# Designing a minibinder against protease synthase and sporulation protein PAI 2

The target is protease synthase and sporulation protein PAI 2 from Pseudoalteromonas.

Target sequence: MSYPRNYYIESNPNILSSVITKHPLATLTVIQEGKIKTVFVPLTLSDDHAYLLGHATKDNPIFHTGGVIQAVFHCEDHYLSPTVIPAIKLPTWLYANVIVEGELALIATDDEKYASIQAQITHFEQFSNSDWQLDSVPANQRQSLFNAINFFKIKINTMHGAFKLSQNQSSDIREKIRTHLTSSKTMLASYVC

Starting binder sequence: SSSSRLKFLLFQMFGGASVEALRELLDEIMDDFDKKNPDASDEERREFREDLEEVLDDFARSQ

Structure prediction before any mutation:
């Protein structure tokens, strides 16, 4: 009935939010006049985890649809060969992706735009330990910057992970896979149970 | 500095735009600023436009 199989579906909200937080550049897909449009936009979870927050230029095709949108967040992928771990017997691709379906709406007020961009700066600057402050830009300049683009939120209707990490293998094989992924310096290692 | 902080915000907001799209956005930004700040000094307007044009130049170099 479902694809992928149930043990490939990740539903733990802490694991899903971890992928979004660490890999915020989303693949966004919409249908515009019968055609599939794909764009790439960094997104940030709202504090209540009910929304994905972003911004884009006004000509972006995500703004010319009926509001229904898919967002996919990608952890790294990794090819695994039985020449590395003979017990797996067949080659496979390992991956961990989070798939969101939702509805896009514009953020209209300057206060909401400020909050949205501040949340994104806080999110992305955690990677660099920055203490950059948004209020160091004069408010009249900020307002004109904000008016030049669209700020948006995606209401999350469904969210799940599509994780293929050899979950159907024995604990011994999964430990060998985890060790290999760690030595290959892939973030997938942290998701192998 | 205020100039480097403005550049940071602009790259955060507009980093995915083409050079041509960014130039049009910078003109739109200045038009909106002038409309909403009729009492801004000539120096304030000039400084803001110069900062925006510097961001455009930096963005073009990063292409």
């Amino acid at each position: 009935m479902s694809y992928p199989r149930n043990y490939y579906i990740e539903s733990n909200p802490n694991i899903l939010s971890s992928v979004i937080t660490k890999h915020p550049l989303a693949t966004l897909t919409v249908i515009q006049e019968g055609k599939i449009k794909t764009v790439f936009v960094p997104l940030t979870l709202s504090d209540d985890h009910a929304y994905l927050l972003g911004h884009a230029t006004k000509d972006n095709p995500i703004f010319h649809t009926g509001g229904v949108i898919q967002a996919v967040f990608h952890c790294e992928d990794h090819y695994l060969s039985p020449t590395v771990i003979p017990a797996i017997k067949l080659p496979t691709w390992l991956y961990a992706n989070v798939i969101v379906e939702g509805e896009l709406a514009l953020i209209a007020t300057d206060d909401e735009k400020y909050a949205s961009i501040q949340a994104q700066i806080t999110h992305f600057e955690q990677f660099s330990n920055s203490d950059w402050q948004l209020d160091s830009v004069p408010a009249n300049q900020r307002q004109s910057l904000f008016n030049a683009i669209n700020f948006f939120k995606i209401k999350i209707n469904t969210m799940h992970g599509a994780f293929k990490l050899s979950q159907n293998q024995s604990s011994d094989i999964r430990e060998k896979i985890r060790t290999h992924l760690t030595s290959s310096k892939t973030m997938l290692a942290s998701y192998v149970c | 500095s205020s100039s480097s902080r403005l550049k940071f915000l602009l790259f955060q907001m507009f980093g995915g735009a083409s050079v041509e799209a960014l130039r049009e956005l910078l003109d739109e930004i200045m038009d909106d600023f002038d409309k909403k700040n009729p009492d801004a000094s000539d120096e304030e307007r000039r400084e803001f436009r110069e900062d925006l044009e510097e961001v455009l130049d930096d963005f073009a170099r990063s292409q």

All structures and binding outcomes described here are computed predictions, not laboratory measurements.

## The helical face and the adjoining loop

Trial 1 makes four substitutions in the starting binder: Leu9 to Val, Ile29 to Ser, Asp32 to Asn and Asn37 to Gln. The variant is predicted to bind far worse. In the starting complex, Leu9 on the first helix rests against the target's Trp132, Leu134, Val137 and Leu145, and Ile29 on the second covers the target's Ser144, Leu145 and Ala148. Asp32 hydrogen-bonds to the target's Ser144 and Asn147, while Asn37 lies against its Asn140.

The variant cannot be placed reliably on the target, so its contacts are unknown. Valine and serine both remove nonpolar bulk, a plausible cost on such a hydrophobic patch, but no single substitution can be blamed. The starting sequence remains the working design.

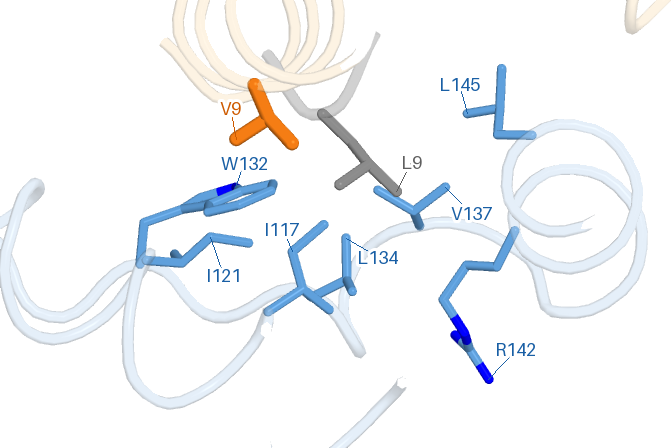
Binder Leu9 to Val, with the old side chain in gray, the new one in orange, and target residues including Trp132, Leu134, Val137 and Leu145 in blue. In every panel, a dashed line is a polar contact in that particular model; the text counts only contacts that most of the models share.

Trial 2 changes the binder's Ala17 to Leu, which is predicted to be beneficial. Alanine, in the loop after the first helix, only grazes the target's Thr57, whereas leucine reaches far enough to pack against it. Threonine offers a methyl group as well as a hydroxyl, so added nonpolar contact is a likely source of the gain. The improvement comes despite the loss of a salt bridge between binder Glu28 and target Lys58. Leu17 joins the working design.

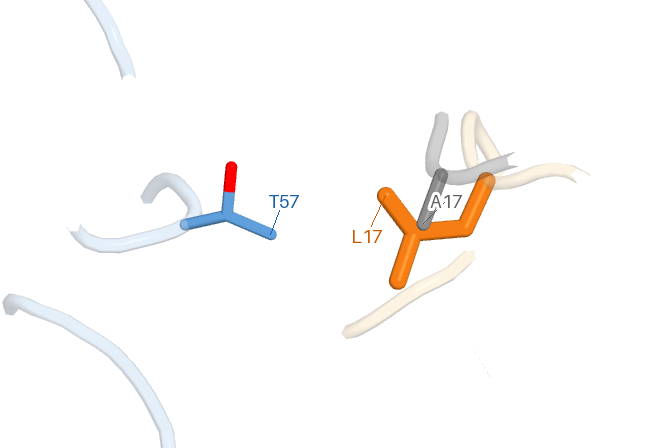
Binder Ala17 to Leu, beside the target's Thr57.

## The hydrophobic center and its rim

Trial 3 combines Leu9 to Met, Met13 to Gln and Phe33 to Thr in the binder, and predicted binding is much worse. In the working design, Met13 sits among the target's Leu145, Phe146, Ile149 and Phe151, one helical turn from Leu9. Phe33 lies against the target's Asn140 and Gln141 and has a backbone hydrogen bond with its Ser144.

No dependable bound structure emerges. Glutamine would bring a polar amide into nonpolar surroundings, threonine would cover less surface than a phenyl ring, and methionine would reshape the packing at position 9. Any of these could contribute, and none is kept.

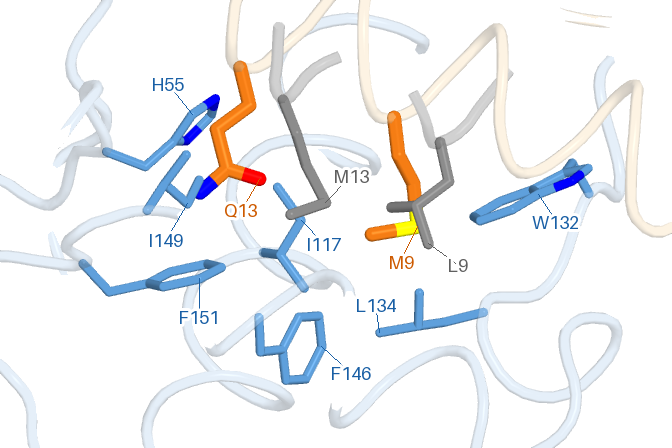
Binder Met13 to Gln and Leu9 to Met, laid onto the earlier design's pose, with target residues including Trp132, Leu134, Phe146 and Ile149.

In trial 4, the binder takes Phe14 to Glu, Asn37 to Arg, Glu44 to Asp and Leu52 to Ala. Together they are predicted to be strongly deleterious. Beforehand, Phe14 packs against the target's Ile149 and Glu44 hydrogen-bonds to its Asn140, while Asn37 and Leu52 make only glancing contact with the target.

The variant's position is uncertain, so the causes can only be inferred. A carboxylate is a poor partner for isoleucine, aspartate may be too short to keep the hydrogen bond, and alanine may loosen the binder's own helical packing. The working design is unchanged.

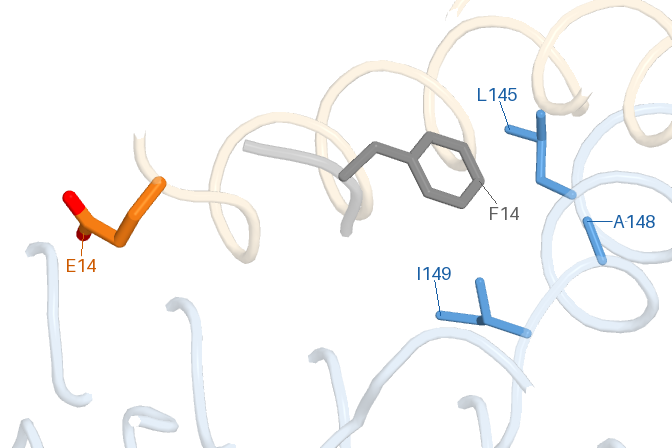
Binder Phe14 to Glu, overlaid on the earlier design's pose near the target's Leu145, Ala148 and Ile149.

Trial 5 changes only the binder's Leu25 to Ile, and the result is predicted to bind far worse. Leu25, on the second helix, just brushes the target's Thr57 and Ala148, and the variant has no trustworthy placement. Such light contacts do not explain so large a loss. Leucine stays in the working design.

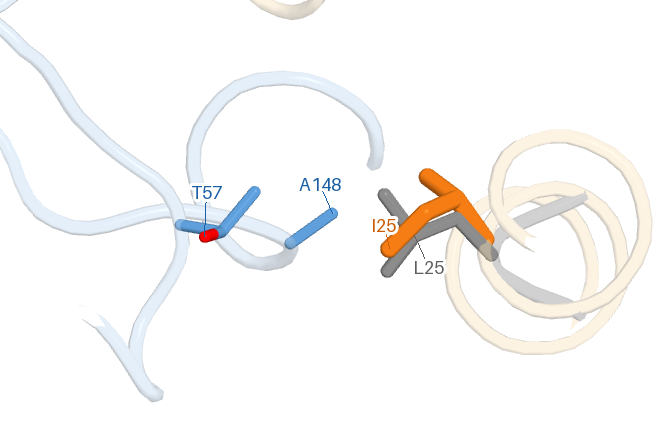
Binder Leu25 to Ile, laid onto the earlier design's pose beside the target's Thr57 and Ala148.

Trial 6 brings together Met13 to Ser, Phe14 to Leu, Asp32 to Thr and Glu44 to Leu. This binder is predicted to bind much worse than the working design. Although its contacts cannot be assigned with confidence, serine would leave most of Met13's hydrophobic site empty, and leucine would replace the ring that meets the target's Ile149. The other two substitutions remove carboxylates that hydrogen-bond to the target's Ser144, Asn147 and Asn140. The nonpolar and polar effects cannot be separated, and all four substitutions are dropped.

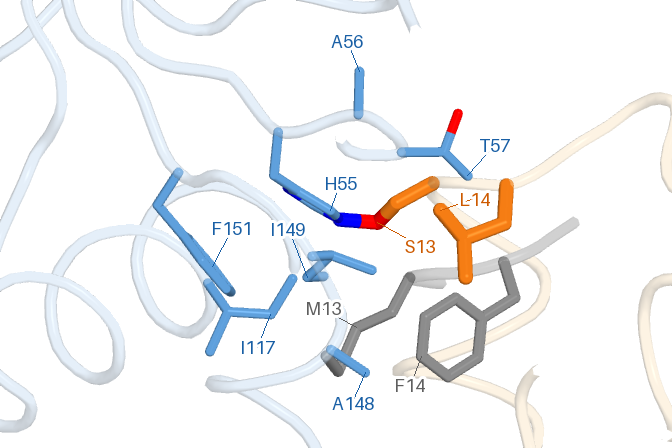
Binder Met13 to Ser and Phe14 to Leu, with target residues including His55, Ile117, Ile149 and Phe151.

## Along the first helix and its neighbors

Trial 7, the binder's Phe8 to Trp, is predicted to be deleterious. Both rings pack against the same target residues, Ile121, Glu125 and Trp132, so the extra size wins no new partner. Meanwhile, binder Gln12 loses its packing against target Ile121. The larger indole may crowd this neighbor, which sits one turn along the helix. The working design keeps Phe8.

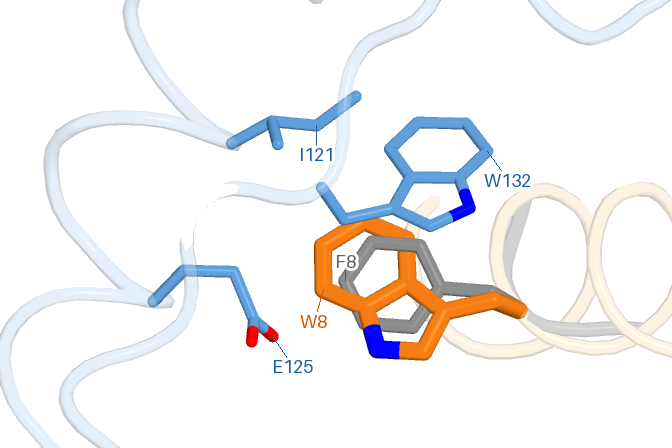
Binder Phe8 to Trp, with the target's Ile121, Glu125 and Trp132.

Trial 8 changes the binder's Leu17 to Tyr, and predicted binding becomes far worse. Leucine packs against the target's Thr57, but no reliable complex is obtained with tyrosine. Since leucine also outperforms alanine, this loop position seems to suit a medium-sized aliphatic group, and a rigid phenol may be too bulky. Leu17 is retained.

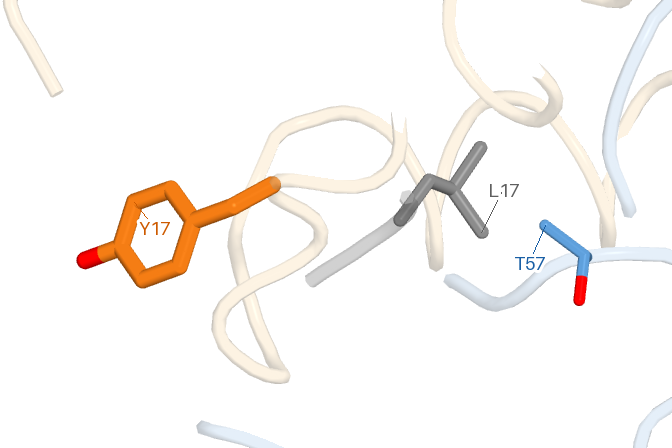
Binder Leu17 to Tyr, superimposed on the earlier design's pose next to the target's Thr57.

In trial 9, the binder's Met13 to Leu is predicted to be strongly deleterious. Methionine contacts the target's Leu145, Phe146, Ile149 and Phe151, while the leucine variant finds no well-defined position. Both residues are nonpolar and similar in size, which points to shape as the cause. Methionine's long, flexible chain can probably reach between target side chains where a forked one cannot. Met13 stays.

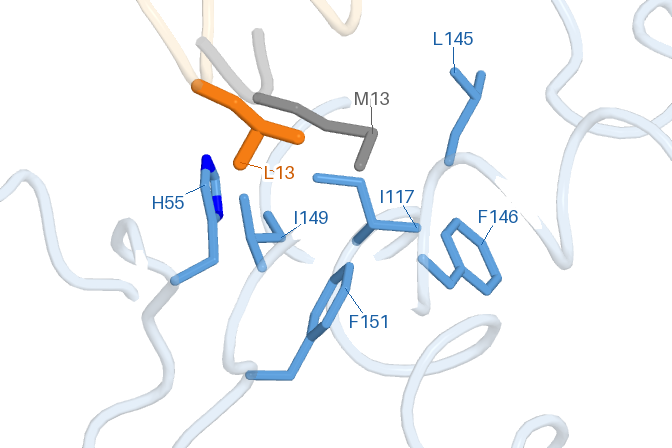
Binder Met13 to Leu, laid onto the earlier design's pose among target residues including Leu145, Phe146, Ile149 and Phe151.

Trial 10 makes the binder substitutions Met13 to Ser, Phe33 to Thr and Phe48 to Thr. The combination is predicted to bind far worse. It replaces the central methionine and both rings that lie against the target's Gln141 with small polar side chains. Lost packing is a reasonable explanation, though there is no credible bound model to show it or to apportion the loss. Nothing is carried forward.

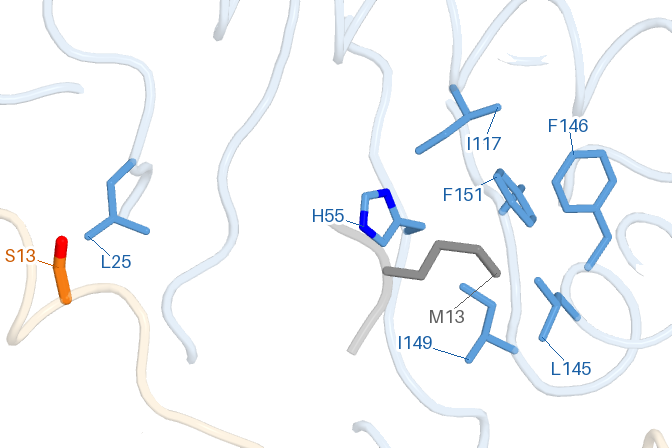
Binder Met13 to Ser, overlaid on the earlier design's pose, with target residues including Ile117, Leu145, Phe146 and Ile149.

With Leu9 to Ile in trial 11, the binder is predicted to bind worse. Leucine engages the target's Trp132, Leu134, Val137 and Leu145, but isoleucine keeps only a faint contact with Leu145. Binder Gln12 also stops packing against target Ile121. Isoleucine branches next to the backbone, so it probably puts less bulk out where the target's side chains lie. The valine in trial 1 shares that branching, although its effect is not isolated. Leu9 remains.

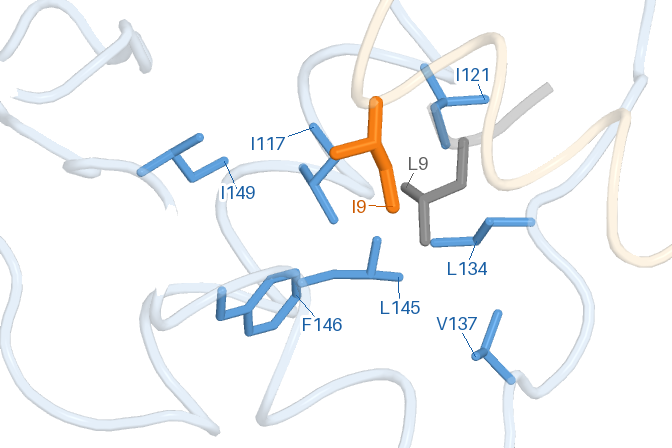
Binder Leu9 to Ile, with target residues including Ile121, Leu134, Val137 and Leu145.

Trial 12 alters four binder positions: Phe8 to Met, Phe14 to Trp, Asp32 to Leu and Phe48 to Leu. The set is predicted to be highly deleterious. A leucine side chain cannot make Asp32's hydrogen bonds to the target's Ser144 and Asn147. The other substitutions reshape side chains that meet the target's Trp132, Ile149 and Gln141, respectively. With the bound arrangement unresolved, it is unclear which matters most, and the working design stands.

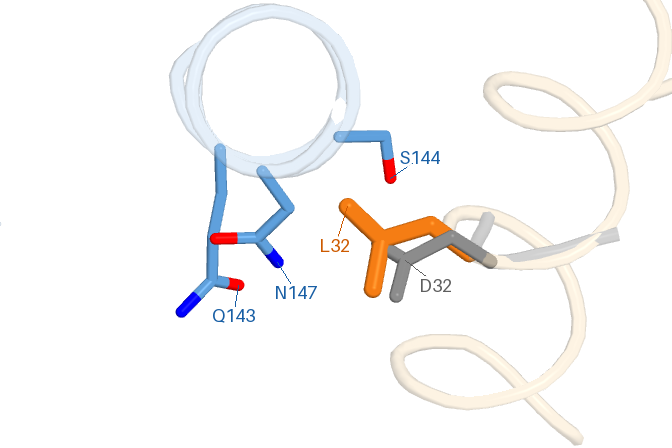
Binder Asp32 to Leu, laid onto the earlier design's pose beside the target's Gln143, Ser144 and Asn147.

## The surface around the target's Trp132 and Ile121

Trial 13 changes the binder's Arg5 to Asn, and the variant is predicted to bind better. Arginine, near the start of the first helix, packs only against the target's Ser136 in the working design. Asparagine keeps that contact and adds packing and hydrogen bonds with the target's Trp132, one of them involving backbone. A short amide appears to suit this close approach better than a long, charged chain. A backbone hydrogen bond between binder Gln12 and target His55 is lost, but Asn5 enters the working design.

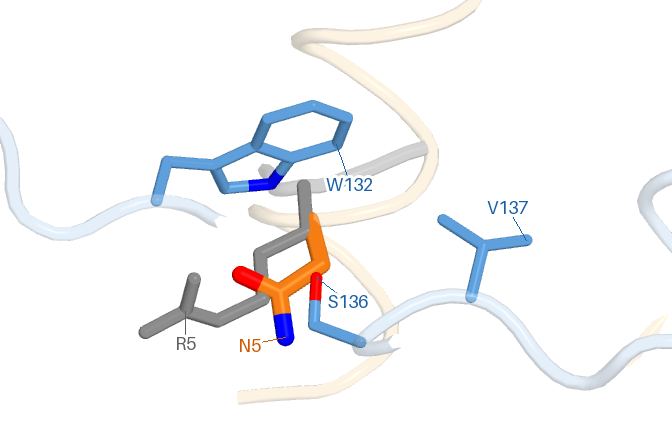
Binder Arg5 to Asn, with the target's Trp132, Ser136 and Val137.

Trial 14 combines Phe8 to His, Leu22 to Phe and Leu56 to Tyr in the binder, and is predicted to be beneficial. His8 stays against the target's Trp132, gives up contact with its Ile121, and hydrogen-bonds to its Glu125, where phenylalanine only packed. A compact polar ring plausibly suits a site with both an aromatic and an acidic partner. Binder positions 22 and 56 have no consistent target contact before or after, but they could act through the fold, so His8 cannot take sole credit.

Elsewhere, binder Asn5 gains a hydrogen bond to the backbone of target Ser136, and binder Met13 and Phe14 now pack against target His55. Met13 loses contact with target Phe146, and binder Gln12 loses both its packing against target Ile121 and a hydrogen bond to target Glu125. All three substitutions are carried forward.

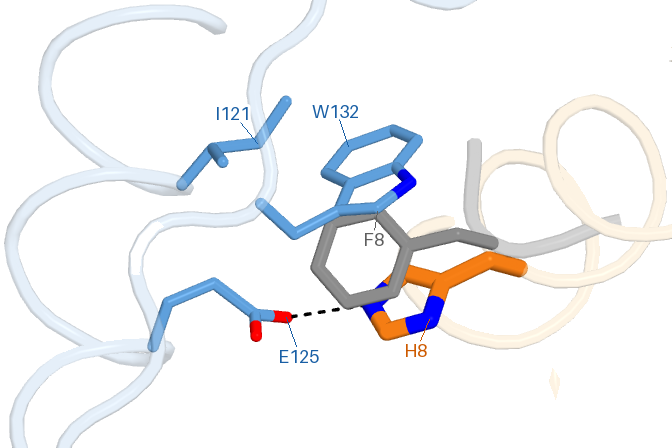
Binder Phe8 to His, with the target's Ile121, Glu125 and Trp132.

Trial 15 introduces Gln12 to Phe, Leu25 to Ile, Lys36 to Asn and Asp57 to Glu. The resulting binder is predicted to bind better. Gln12's hydrogen bond to the target's Gln120 gives way to broad packing of Phe12 against the target's His55, Ile117, Gln120, Ile121 and Phe124. Binder Leu6 and Phe14 gain contact with target Leu145. Binder Met13 regains target Phe146 while losing its packing and backbone hydrogen bond with target His55, and binder Asn5 loses its bond to the target's Ser136 backbone.

Binder positions 25 and 36 remain marginal to the interface, and position 57 has no lasting target contact. A ring covering a largely nonpolar patch is therefore the likeliest explanation, though Phe12 is not tested alone. Ile25, predicted to be strongly deleterious by itself in trial 5, is tolerated in this background for reasons the contacts do not reveal. All four substitutions are kept.

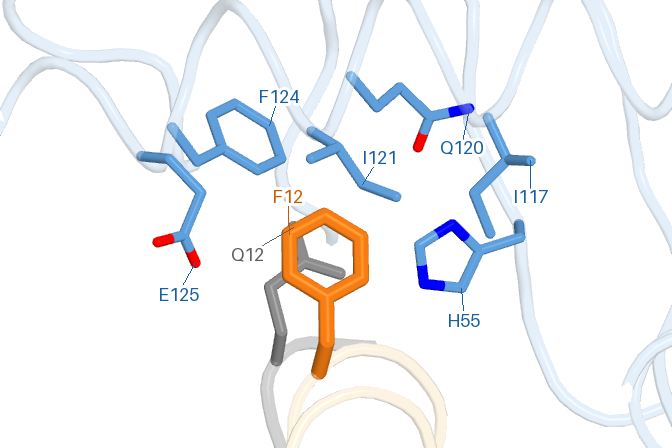
Binder Gln12 to Phe, with target residues including His55, Ile117, Gln120, Ile121 and Phe124.

## The interface as a whole

The design from trial 15 is the best overall. It is predicted to bind far better than the starting binder, and its interface is modelled with confidence. Its new residues are Asn5, His8, Phe12, Leu17, Phe22, Ile25, Asn36, Tyr56 and Glu57.

Final binder sequence: SSSSNLKHLLFFMFGGLSVEAFREILDEIMDDFDKNNPDASDEERREFREDLEEVYEDFARSQ

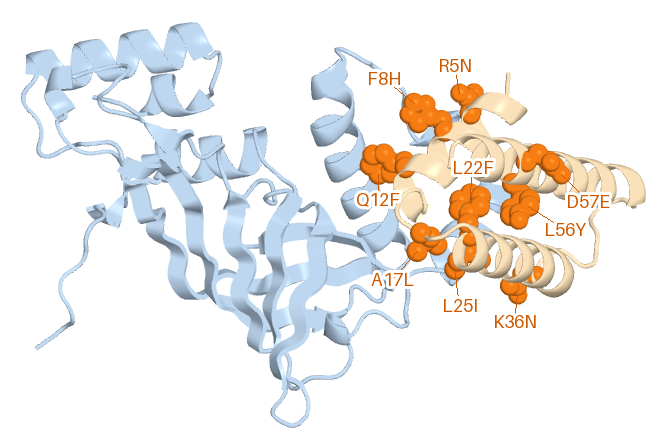
The whole final complex, with the target in pale blue, the binder in pale orange and the side chains that differ from the start as orange spheres.

The predictions favor a binder whose first helix presents closely fitted nonpolar side chains. Leucine at position 9 meets the target's Trp132, Leu134, Val137 and Leu145, and flexible methionine at 13 reaches its Ile117, Leu145 and Phe146. Binder Leu6, Leu10, Phe14 and Ile29 also gather around target Leu145, and an aromatic ring at 12 appears to extend the packing toward target Ile121 and Phe124.

Around this center, the predictions favor a short amide at binder position 5, a medium aliphatic side chain at 17 and, less certainly, a small hydrogen-bonding ring at 8. Binder Asp32 and Glu44 supply hydrogen bonds to the target's Ser144, Asn147 and Asn140, while binder Phe33 and Phe48 cover its Gln141. These four look worth preserving, although they are only changed in combinations.

The predictions argue against larger rings at binder positions 8 and 17, and probably against small or polar residues in the hydrophobic center. They also disfavor the seemingly conservative Leu9 to Ile and Met13 to Leu, suggesting that this target needs the shape of a side chain to match as well as its hydrophobicity.